# Side-chain substitutions in a nanobody against an acyl-CoA synthetase

The surface this nanobody covers is a patch of helices and strands, with an adjoining loop, on an acyl-CoA synthetase from Enterobacterales. The target sequence may represent just one domain of the enzyme.

Target: MSQQGLEALLRPKSIAVIGASMKPHRAGYLMMRNLLAGGFNGPVLPVTPAWKAVLGVMAWPDIASLPFTPDLAILCTNASRNPALLDALGAKGCKRALSFLLHVAT

Starting nanobody: QVQLVETGGGLVQAGGSLRLSCAASGRTSGIAVVAWFRQAPGTEREFVALILGERLKIYADSVKGRFVISRDNDKNMAYLQMNSLKSEDTAIYYCGAIRDNGGVYIVSPGGIDYWGQGTQVTVSS

Predicted starting complex, target first:
């Protein structure tokens, strides 16, 4: 593991939330609230095809459309989608992901 | 190998506070995520809180505003400060750790690399 890769995981400067949601009981809503309220000062990039914004933050329809490569992606989608999402993250150059499964929201 | 040991559990009245500690020993360098889960009888382990590195903290809705997770990497310790405890917080609390492996980290019972033995927290009303 490179020193840069470990630093990005430990102190990400930008975070994408894959599967961000405006539905209050969804993991993607929980995650957006946590990041916006938790003192993180970098860009938070909601990724969802369903909304133009999540909690007032402009959303992007897919990983490819993100304006830059995030340091960390948080996956808040059904785990069955993880292989395709990881492929898309790899194509975007994002080397780190943390899967935050929906079960933790219930 | 990493060993995790939880301490600080016990019996407390509703409205009270407890501080749980998670001591890590062994090959502890490169632990990227420390998480707390809890399990009440007849349920699956549920996510409570995580800390990525020393700064990024994520909480379940049921504990947000009442619990504070922290980590001291110099001491190989993680903590869960539990305030305003309710009877529904009664559970065995487990510390879990995920090692940095250069890739994807799954914050679920199946994705945790190392577990502690658990410590019982009982909140009486």
């Amino acid at each position: 593991m490179s020193q840069q890769g470990l630093e990005a995981l430990l102190r990400p400067k930008s975070i994408a939330v894959i599967g961000a949601s405006m539905k209050p009981h969804r993991a993607g809503y929980l995650m957006m609230r946590n990041l916006l309220a938790g003192g993180f000062n970098g860009p938070v990039l909601p990724v969802t095809p369903a909304w133009k914004a999540v909690l007032g933050v402009m959303a992007w329809p897919d990983i490819a459309s993100l304006p830059f490569t995030p340091d960390l992606a948080i996956l808040c989608t059904n785990a069955s989608r993880n292989p395709a999402l990881l492929d898309a993250l790899g194509a975007k150059g994002c080397k780190r992901a943390l899967s935050f499964l929906l079960h933790v929201a219930t | 190998q990493v060993q995790l040991v939880e301490t600080g559990g016990g019996l407390v009245q509703a409205g009270g506070s407890l501080r749980l500690s998670c001591a890590a020993s062994g090959r502890t360098s490169g632990i990227a995520v420390v998480a707390w889960f809890r399990q009440a009888p007849g349920t699956e382990r549920e996510f409570v809180a995580l800390i990525l590195g020393e700064r990024l903290k994520i909480y379940a809705d049921s504990v947000k505003g009442r619990f504070v997770i922290s980590r001291d990497n110099d001491k190989n310790m993680a903590y869960l400060q539990m305030n305003s405890l309710k009877s529904e917080d009664t559970a065995i609390y487990y510390c879990g750790a995920i090692r940095d492996n250069g890739g994807v980290y799954i914050v679920s019972p199946g994705g945790i690399d190392y577990w502690g033995q658990g410590t019982q927290v009982t909140v009486s009303s």

Residues are numbered sequentially along each chain, without an antibody numbering scheme. All structures and binding outcomes here are computed predictions, and none has been tested experimentally.

At the start, the binder's CDR3 loop pairs backbone to backbone with the target strand containing Ala97 and Ser99, while CDR2 and nearby framework residues reach the target's Leu9, Ile15 and the helix around Asn34. Each design modifies the incumbent, the best sequence so far, and is compared with it. Substitutions are always in the binder.

## Design 1: Asp100Val

With Asp100Val in place, predicted binding is about the same as for the incumbent. This CDR3 aspartate lies against the target's Met1 and Leu6, whereas valine finds no steady partner. The binder shifts, and its Asp61 leaves the target's Leu30. The lost contacts appear to matter little, and the starting sequence remains the incumbent.

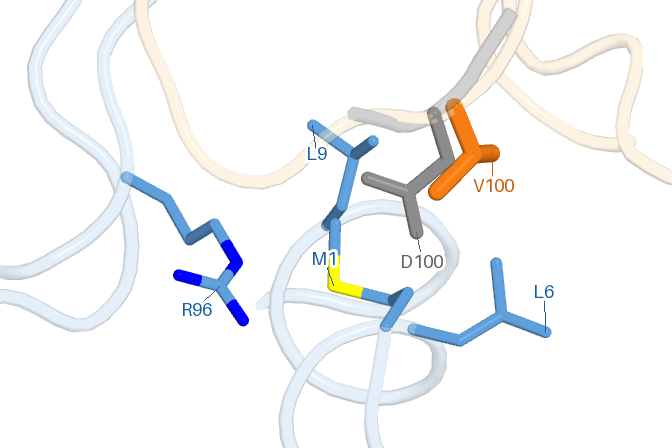
Asp100Val near the target's Met1, Leu6, Leu9 and Arg96, with the old side chain gray, the new one orange and target residues blue. Dashes in these pictures mark polar contacts in a single prediction; some don't hold up in repeat predictions, and the text doesn't count them.

## Design 2: Asp100Asn

The Asp100Asn binder is predicted to perform like the incumbent. Asparagine keeps the shape of aspartate without its charge, and it holds on to the target's Leu6 but not Met1. A negative charge seems unnecessary here, though removing it brings no benefit, so aspartate stays.

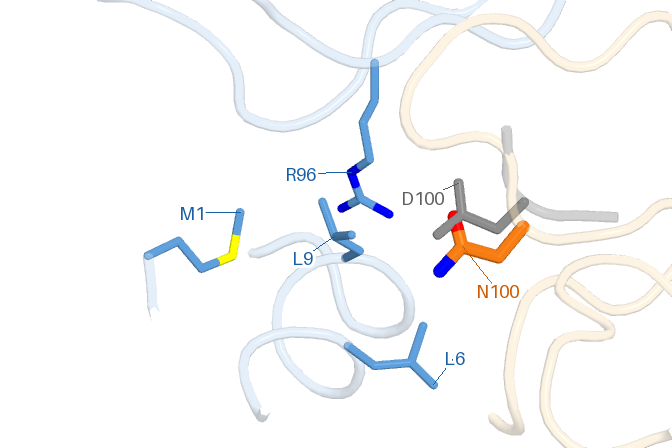
Asp100Asn with the target's Met1, Leu6, Leu9 and Arg96.

## Design 3: Val107Ile

Val107Ile makes the nanobody an equivalent binder in the prediction. This CDR3 valine rests on the target's Leu98 and Phe100 and forms a backbone hydrogen bond with Ser99. Isoleucine, also β-branched and suited to a strand, keeps the bond and Phe100 but loses Leu98. The binder's Ile58 also loses the target's Asn34. The extra carbon buys nothing, and valine is retained.

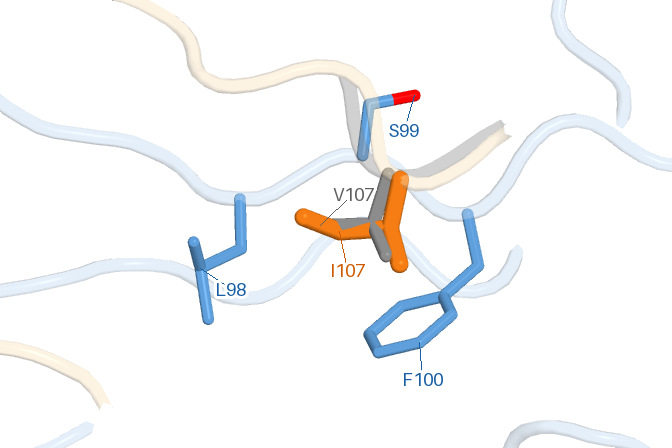
Val107Ile beside the target's Leu98, Ser99 and Phe100.

## Design 4: Ile106Tyr

The Ile106Tyr change does not appreciably alter predicted affinity. In CDR3, isoleucine only grazes the target's Ser99, while the larger tyrosine lies against both Ser99 and Leu101. The binder's Glu54 also gains a salt bridge to the target's Arg11. More contact need not mean a better interface, and the incumbent stands.

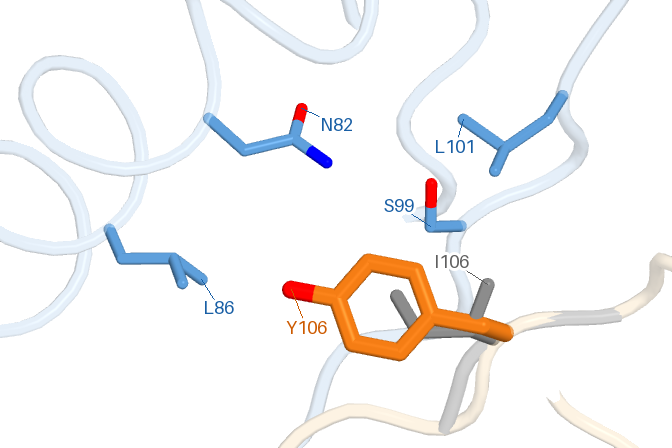
Ile106Tyr with the target's Asn82, Leu86, Ser99 and Leu101.

## Design 5: Gly103Trp

Where Gly103Trp is made, modelled affinity is preserved. This CDR3 glycine binds the target's Ala97 through backbone hydrogen bonding. Tryptophan keeps that pairing and adds contact with the target's Leu86, Lys95 and Arg96. There is evidently room for a large ring, but the backbone probably does the useful work. Glycine stays.

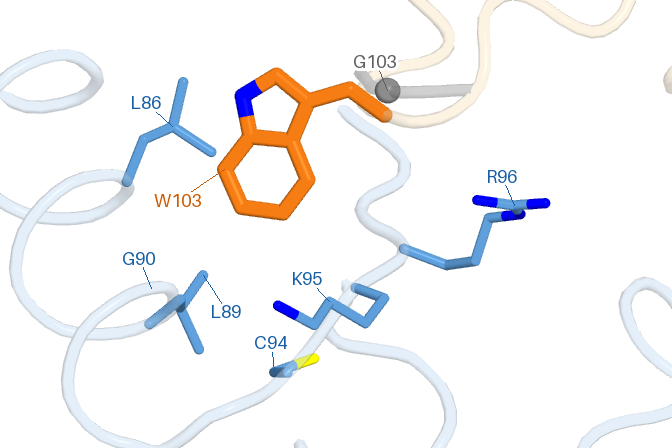
Gly103Trp among the target's Leu86, Leu89, Gly90, Cys94, Lys95 and Arg96.

## Design 6: Leu56Tyr

With Leu56Tyr in place, predicted binding is far weaker than for the incumbent. Leucine in CDR2 packs against Ile15 on a target strand. Tyrosine meets the target's Phe40 instead, and the whole binder shifts. A plausible reading is that the long, rigid ring with its polar tip cannot fit where leucine does. The substitution is dropped.

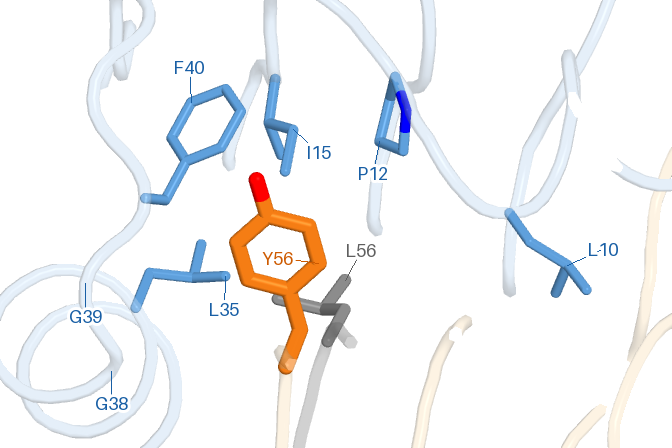
Leu56Tyr with nearby target residues, including Ile15, Leu35 and Phe40.

## Design 7: Ala32Gly and Ile58Thr

The binder carrying Ala32Gly and Ile58Thr is predicted to underperform the incumbent by a wide margin. In CDR1, alanine brushes the target's Leu9 and Leu10, and glycine makes no steady contact. In CDR2, threonine keeps isoleucine's target partners, Met31, Asn34 and Phe100. Elsewhere, binder Asp61 loses target Leu30, and binder Asp100 loses target Leu6.

Glycine may loosen its loop, and threonine brings a hydroxyl to largely nonpolar neighbors. Either could be responsible, and neither is kept.

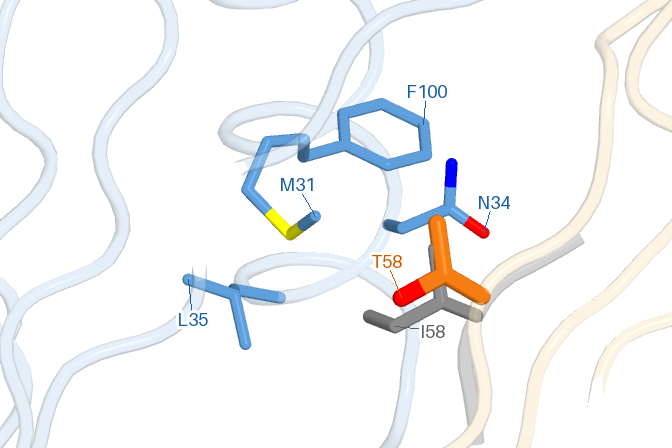
Ile58Thr with the target's Met31, Asn34, Leu35 and Phe100.

## Design 8: Val104Glu

Relative to the incumbent, Val104Glu gives an equivalent predicted binder. This CDR3 valine touches the target's Leu86 and Ala97, and glutamate retains only Leu86. Tolerance of a charge suggests that the position is partly exposed to solvent. The incumbent is unchanged.

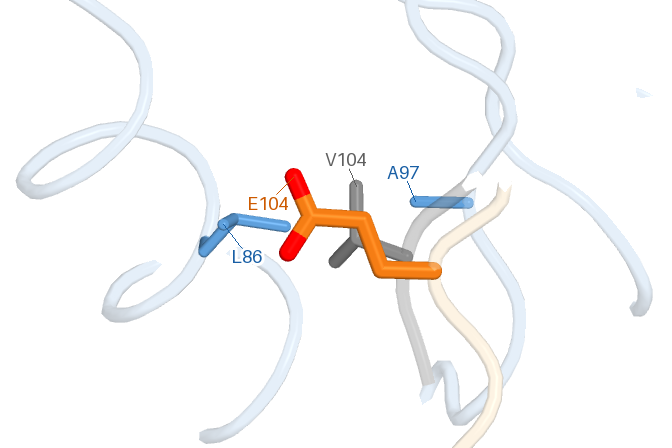
Val104Glu beside the target's Leu86 and Ala97.

## Design 9: Asp100Met

Asp100Met leaves computed affinity essentially unaltered. Where aspartate touches the target's Met1 and Leu6, the flexible methionine reaches Leu6, Leu9 and Leu10. The chemistry looks well matched, yet these hydrophobic contacts bring no gain, and aspartate stays.

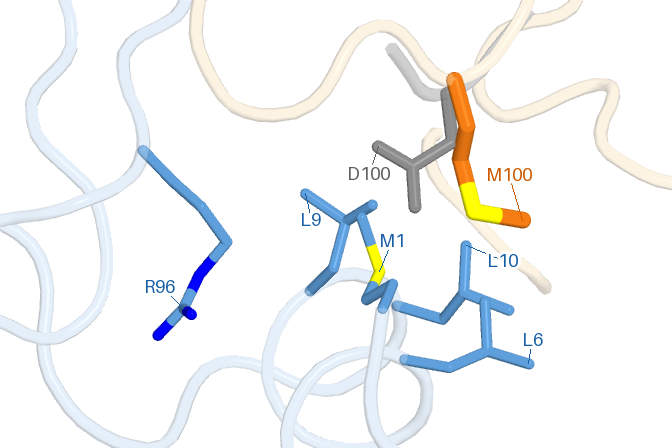
Asp100Met with the target's Met1, Leu6, Leu9, Leu10 and Arg96.

## Design 10: Tyr105Met

Where Tyr105Met is made, predicted affinity climbs. Tyrosine in CDR3 packs against the target's Leu9 and Leu98 while its backbone pairs with Ala97 and Ser99. Methionine keeps the pairing and Leu9 but gives up Leu98, so the contacts alone do not explain the gain. A slimmer, nonpolar side chain may settle more comfortably beside the paired strands. This design becomes the incumbent.

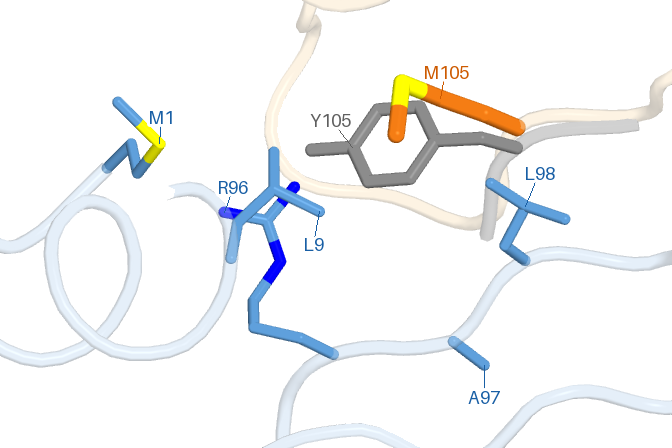
Tyr105Met with the target's Met1, Leu9, Arg96, Ala97 and Leu98.

## Design 11: Asp100Thr

With Asp100Thr in place, expected binding is about the same as for the new incumbent. Aspartate now touches the target's Met1 and Leu9 and forms a salt bridge with Arg96. Threonine keeps only Leu9. The salt bridge appears dispensable, perhaps because water competes for both charges. Threonine is not adopted.

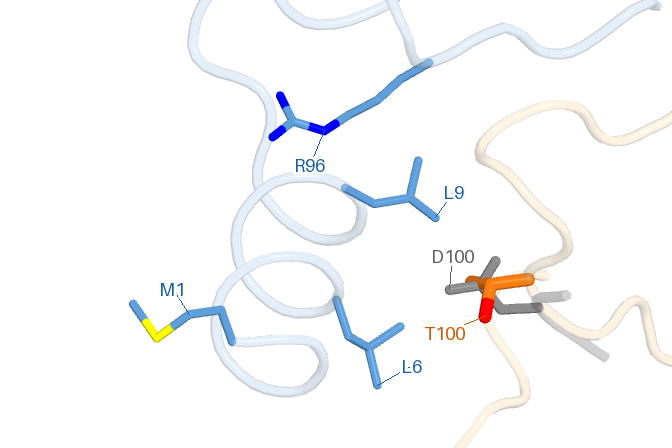
Asp100Thr near the target's Met1, Leu6, Leu9 and Arg96.

## Design 12: Arg55His

The Arg55His binder performs like the incumbent in the prediction. This CDR2 arginine sits near the target's like-charged Arg11 in the starting model, but has no steady partner in the incumbent. Histidine only skims Arg11, and the binder's Lys64 loses a hydrogen bond to the backbone of target Arg33. Any repulsion seems too weak to be worth relieving, and arginine remains.

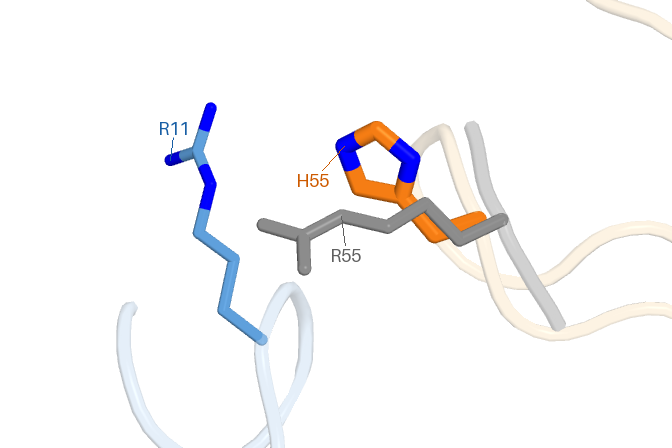
Arg55His beside the target's Arg11.

## Design 13: Leu56Asp and Lys57Arg

Relative to the incumbent, Leu56Asp and Lys57Arg make a poorer predicted binder. Aspartate abandons the target's Ile15 for Phe40, while arginine, like the lysine it replaces in CDR2, scarcely reaches the target's Asn34. Contact with target Leu9 passes from binder Leu52 to Ala32. The binder's Glu54 gains a salt bridge to target Arg11, and its Lys64 loses the bond to target Arg33.

Position 56 is the likelier cause, since tyrosine there also loses Ile15 and a charge suits this nonpolar site poorly. The pairing leaves that unproven, and both substitutions are discarded.

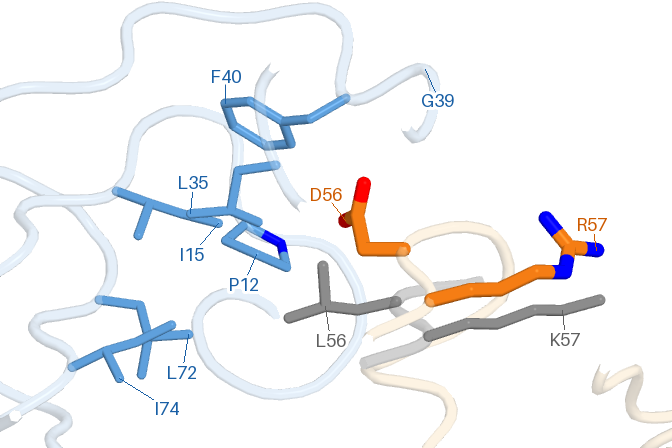
Leu56Asp and Lys57Arg with target residues including Ile15, Leu35, Phe40 and Leu72.

## Design 14: Lys57Tyr and Ile58Leu

Together, Lys57Tyr and Ile58Leu do not appreciably change predicted affinity. Tyrosine stays at the fringe of the target's Asn34, and leucine preserves isoleucine's packing on Met31, Asn34 and Phe100. Around them, binder Phe47 gains target Leu30, binder Leu52 moves from target Leu9 to Leu98, and binder Glu54 pairs with the backbone of target Leu10. The binder's Lys64 and Val104 lose the target's Arg33 and Ala97, respectively.

Position 58 seems to accept another aliphatic side chain of the same size. The incumbent stands.

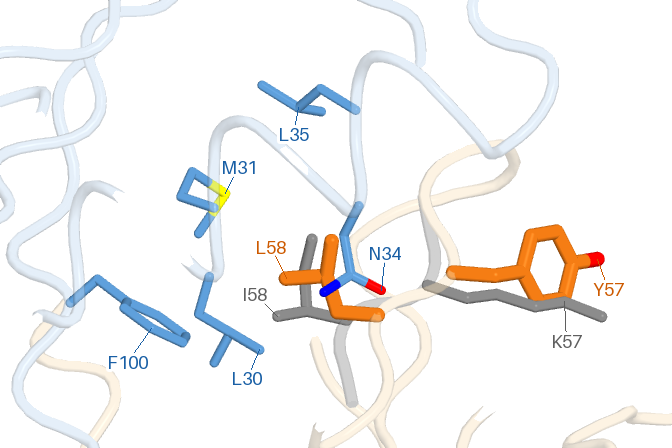
Ile58Leu and Lys57Tyr with the target's Leu30, Met31, Asn34, Leu35 and Phe100.

## Design 15: Ala32Pro

With Ala32Pro, modelled affinity rises. Alanine has only glancing contact with the target's Leu9 and Leu10, whereas the proline ring packs against Leu9. Proline also restricts the backbone and may hold CDR1 in a useful shape. That would fit the poor result with glycine, although a second substitution accompanies it there. The gain comes despite binder Lys64 losing its bond to target Arg33, and Pro32 joins Met105 in the incumbent.

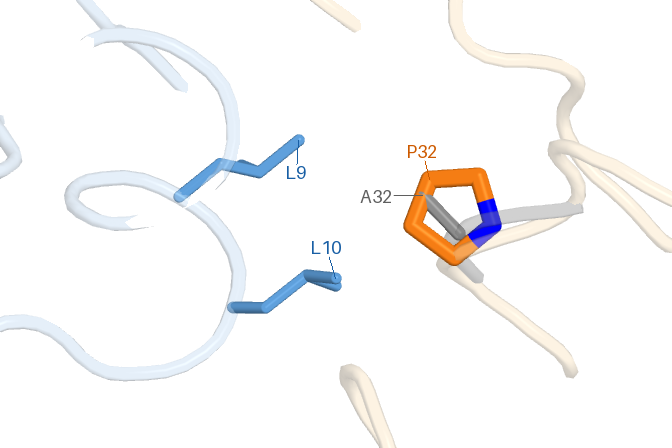
Ala32Pro beside the target's Leu9 and Leu10.

## Design 16: Val104Thr

With Val104Thr in place, predicted binding matches the incumbent's. Valine now touches the target's Leu86, Ala97 and Leu98, and the similarly shaped threonine keeps all but Leu98. The binder's Met105 picks up target Leu98 and its Pro109 gains target Leu102, while its Ile106 loses target Leu101. As with glutamate, polarity is tolerated here without benefit, so valine stays.

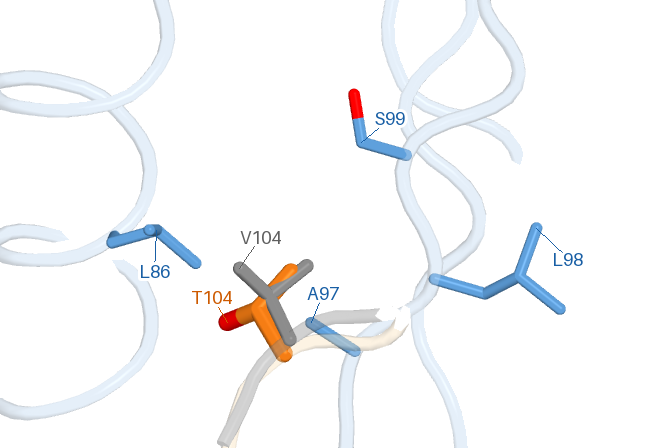
Val104Thr with the target's Leu86, Ala97, Leu98 and Ser99.

## Design 17: Met105Leu and Pro109Ile

The binder with Met105Leu and Pro109Ile is predicted to outperform the incumbent. Leucine keeps methionine's contact with the target's Leu9 and its backbone pairing with Ala97 and Ser99, and adds Leu98. Further along CDR3, isoleucine packs against the target's Leu102, which proline only brushes. Meanwhile, binder Phe47 and Ile58 lose target Phe100, and binder Val104 loses target Leu98.

Both new side chains place branched hydrocarbon against leucines, a plausible source of the gain, but their contributions cannot be separated. Both enter the incumbent.

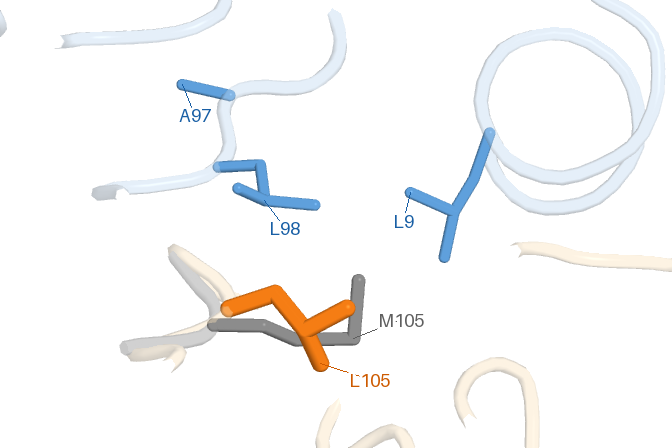
Met105Leu with the target's Leu9, Ala97 and Leu98.

## Design 18: Leu52Ile and Gly102Ser

Relative to the incumbent, Leu52Ile and Gly102Ser give an equivalent predicted binder. In CDR2, isoleucine trades leucine's target partner Leu9 for Leu98. In CDR3, serine loses glycine's faint contact with the target's Arg96. The binder's Glu54 gains a backbone hydrogen bond with target Leu10, along with packing and a salt bridge at Arg11. These polar additions bring no net advantage, and neither substitution is kept.

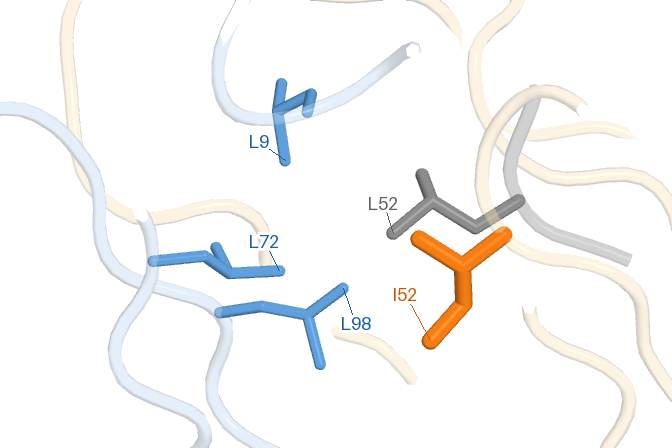
Leu52Ile among the target's Leu9, Leu72 and Leu98.

## The resulting nanobody

Design 17 is the best overall. It differs from the start by Ala32Pro, Tyr105Leu (by way of methionine) and Pro109Ile. Its predicted binding is far better than that of the starting nanobody, and its interface is modelled with confidence.

Final sequence: QVQLVETGGGLVQAGGSLRLSCAASGRTSGIPVVAWFRQAPGTEREFVALILGERLKIYADSVKGRFVISRDNDKNMAYLQMNSLKSEDTAIYYCGAIRDNGGVLIVSIGGIDYWGQGTQVTVSS

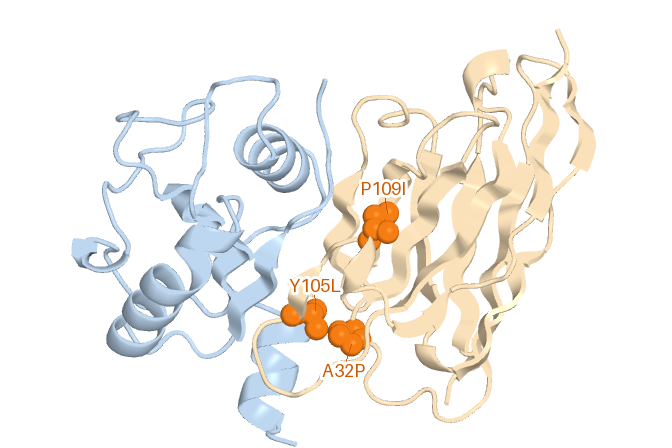
The final complex, with the target pale blue, the binder pale orange and side chains that differ from the start as orange spheres.

## What this target wants from a binder

The predictions favor a CDR3 that pairs with the target's backbone and is flanked by aliphatic side chains. Binder residues 105 and 107 hydrogen-bond to the target's Ala97, Ser99 and Leu101. At 105, methionine does better than tyrosine, and leucine, covering the target's Leu9 and Leu98, features in the best design. Valine suffices at 107, while isoleucine at 109 joins framework Phe37 and Phe47 around the target's Leu102.

Outside CDR3, the models favor proline at 32 against the target's Leu9, leucine at 56 against Ile15 and Leu35, and isoleucine or leucine at 58 against Met31 and Asn34. The binder's Leu50 on target Phe100, its Tyr59 backbone bond to target Asn34 and its Asp61 salt bridge to target Arg33 persist from start to finish, though none is tested by substitution.

The predictions argue against tyrosine at 56, probably against a charge there too, and against combining glycine at 32 with threonine at 58. Binder positions 55, 100, 103, 104 and 106 accept the replacements tried without gain, and extra salt bridges to the target's Arg11 bring no evident reward. What the models favor is closely fitting nonpolar side chains around intact backbone pairing.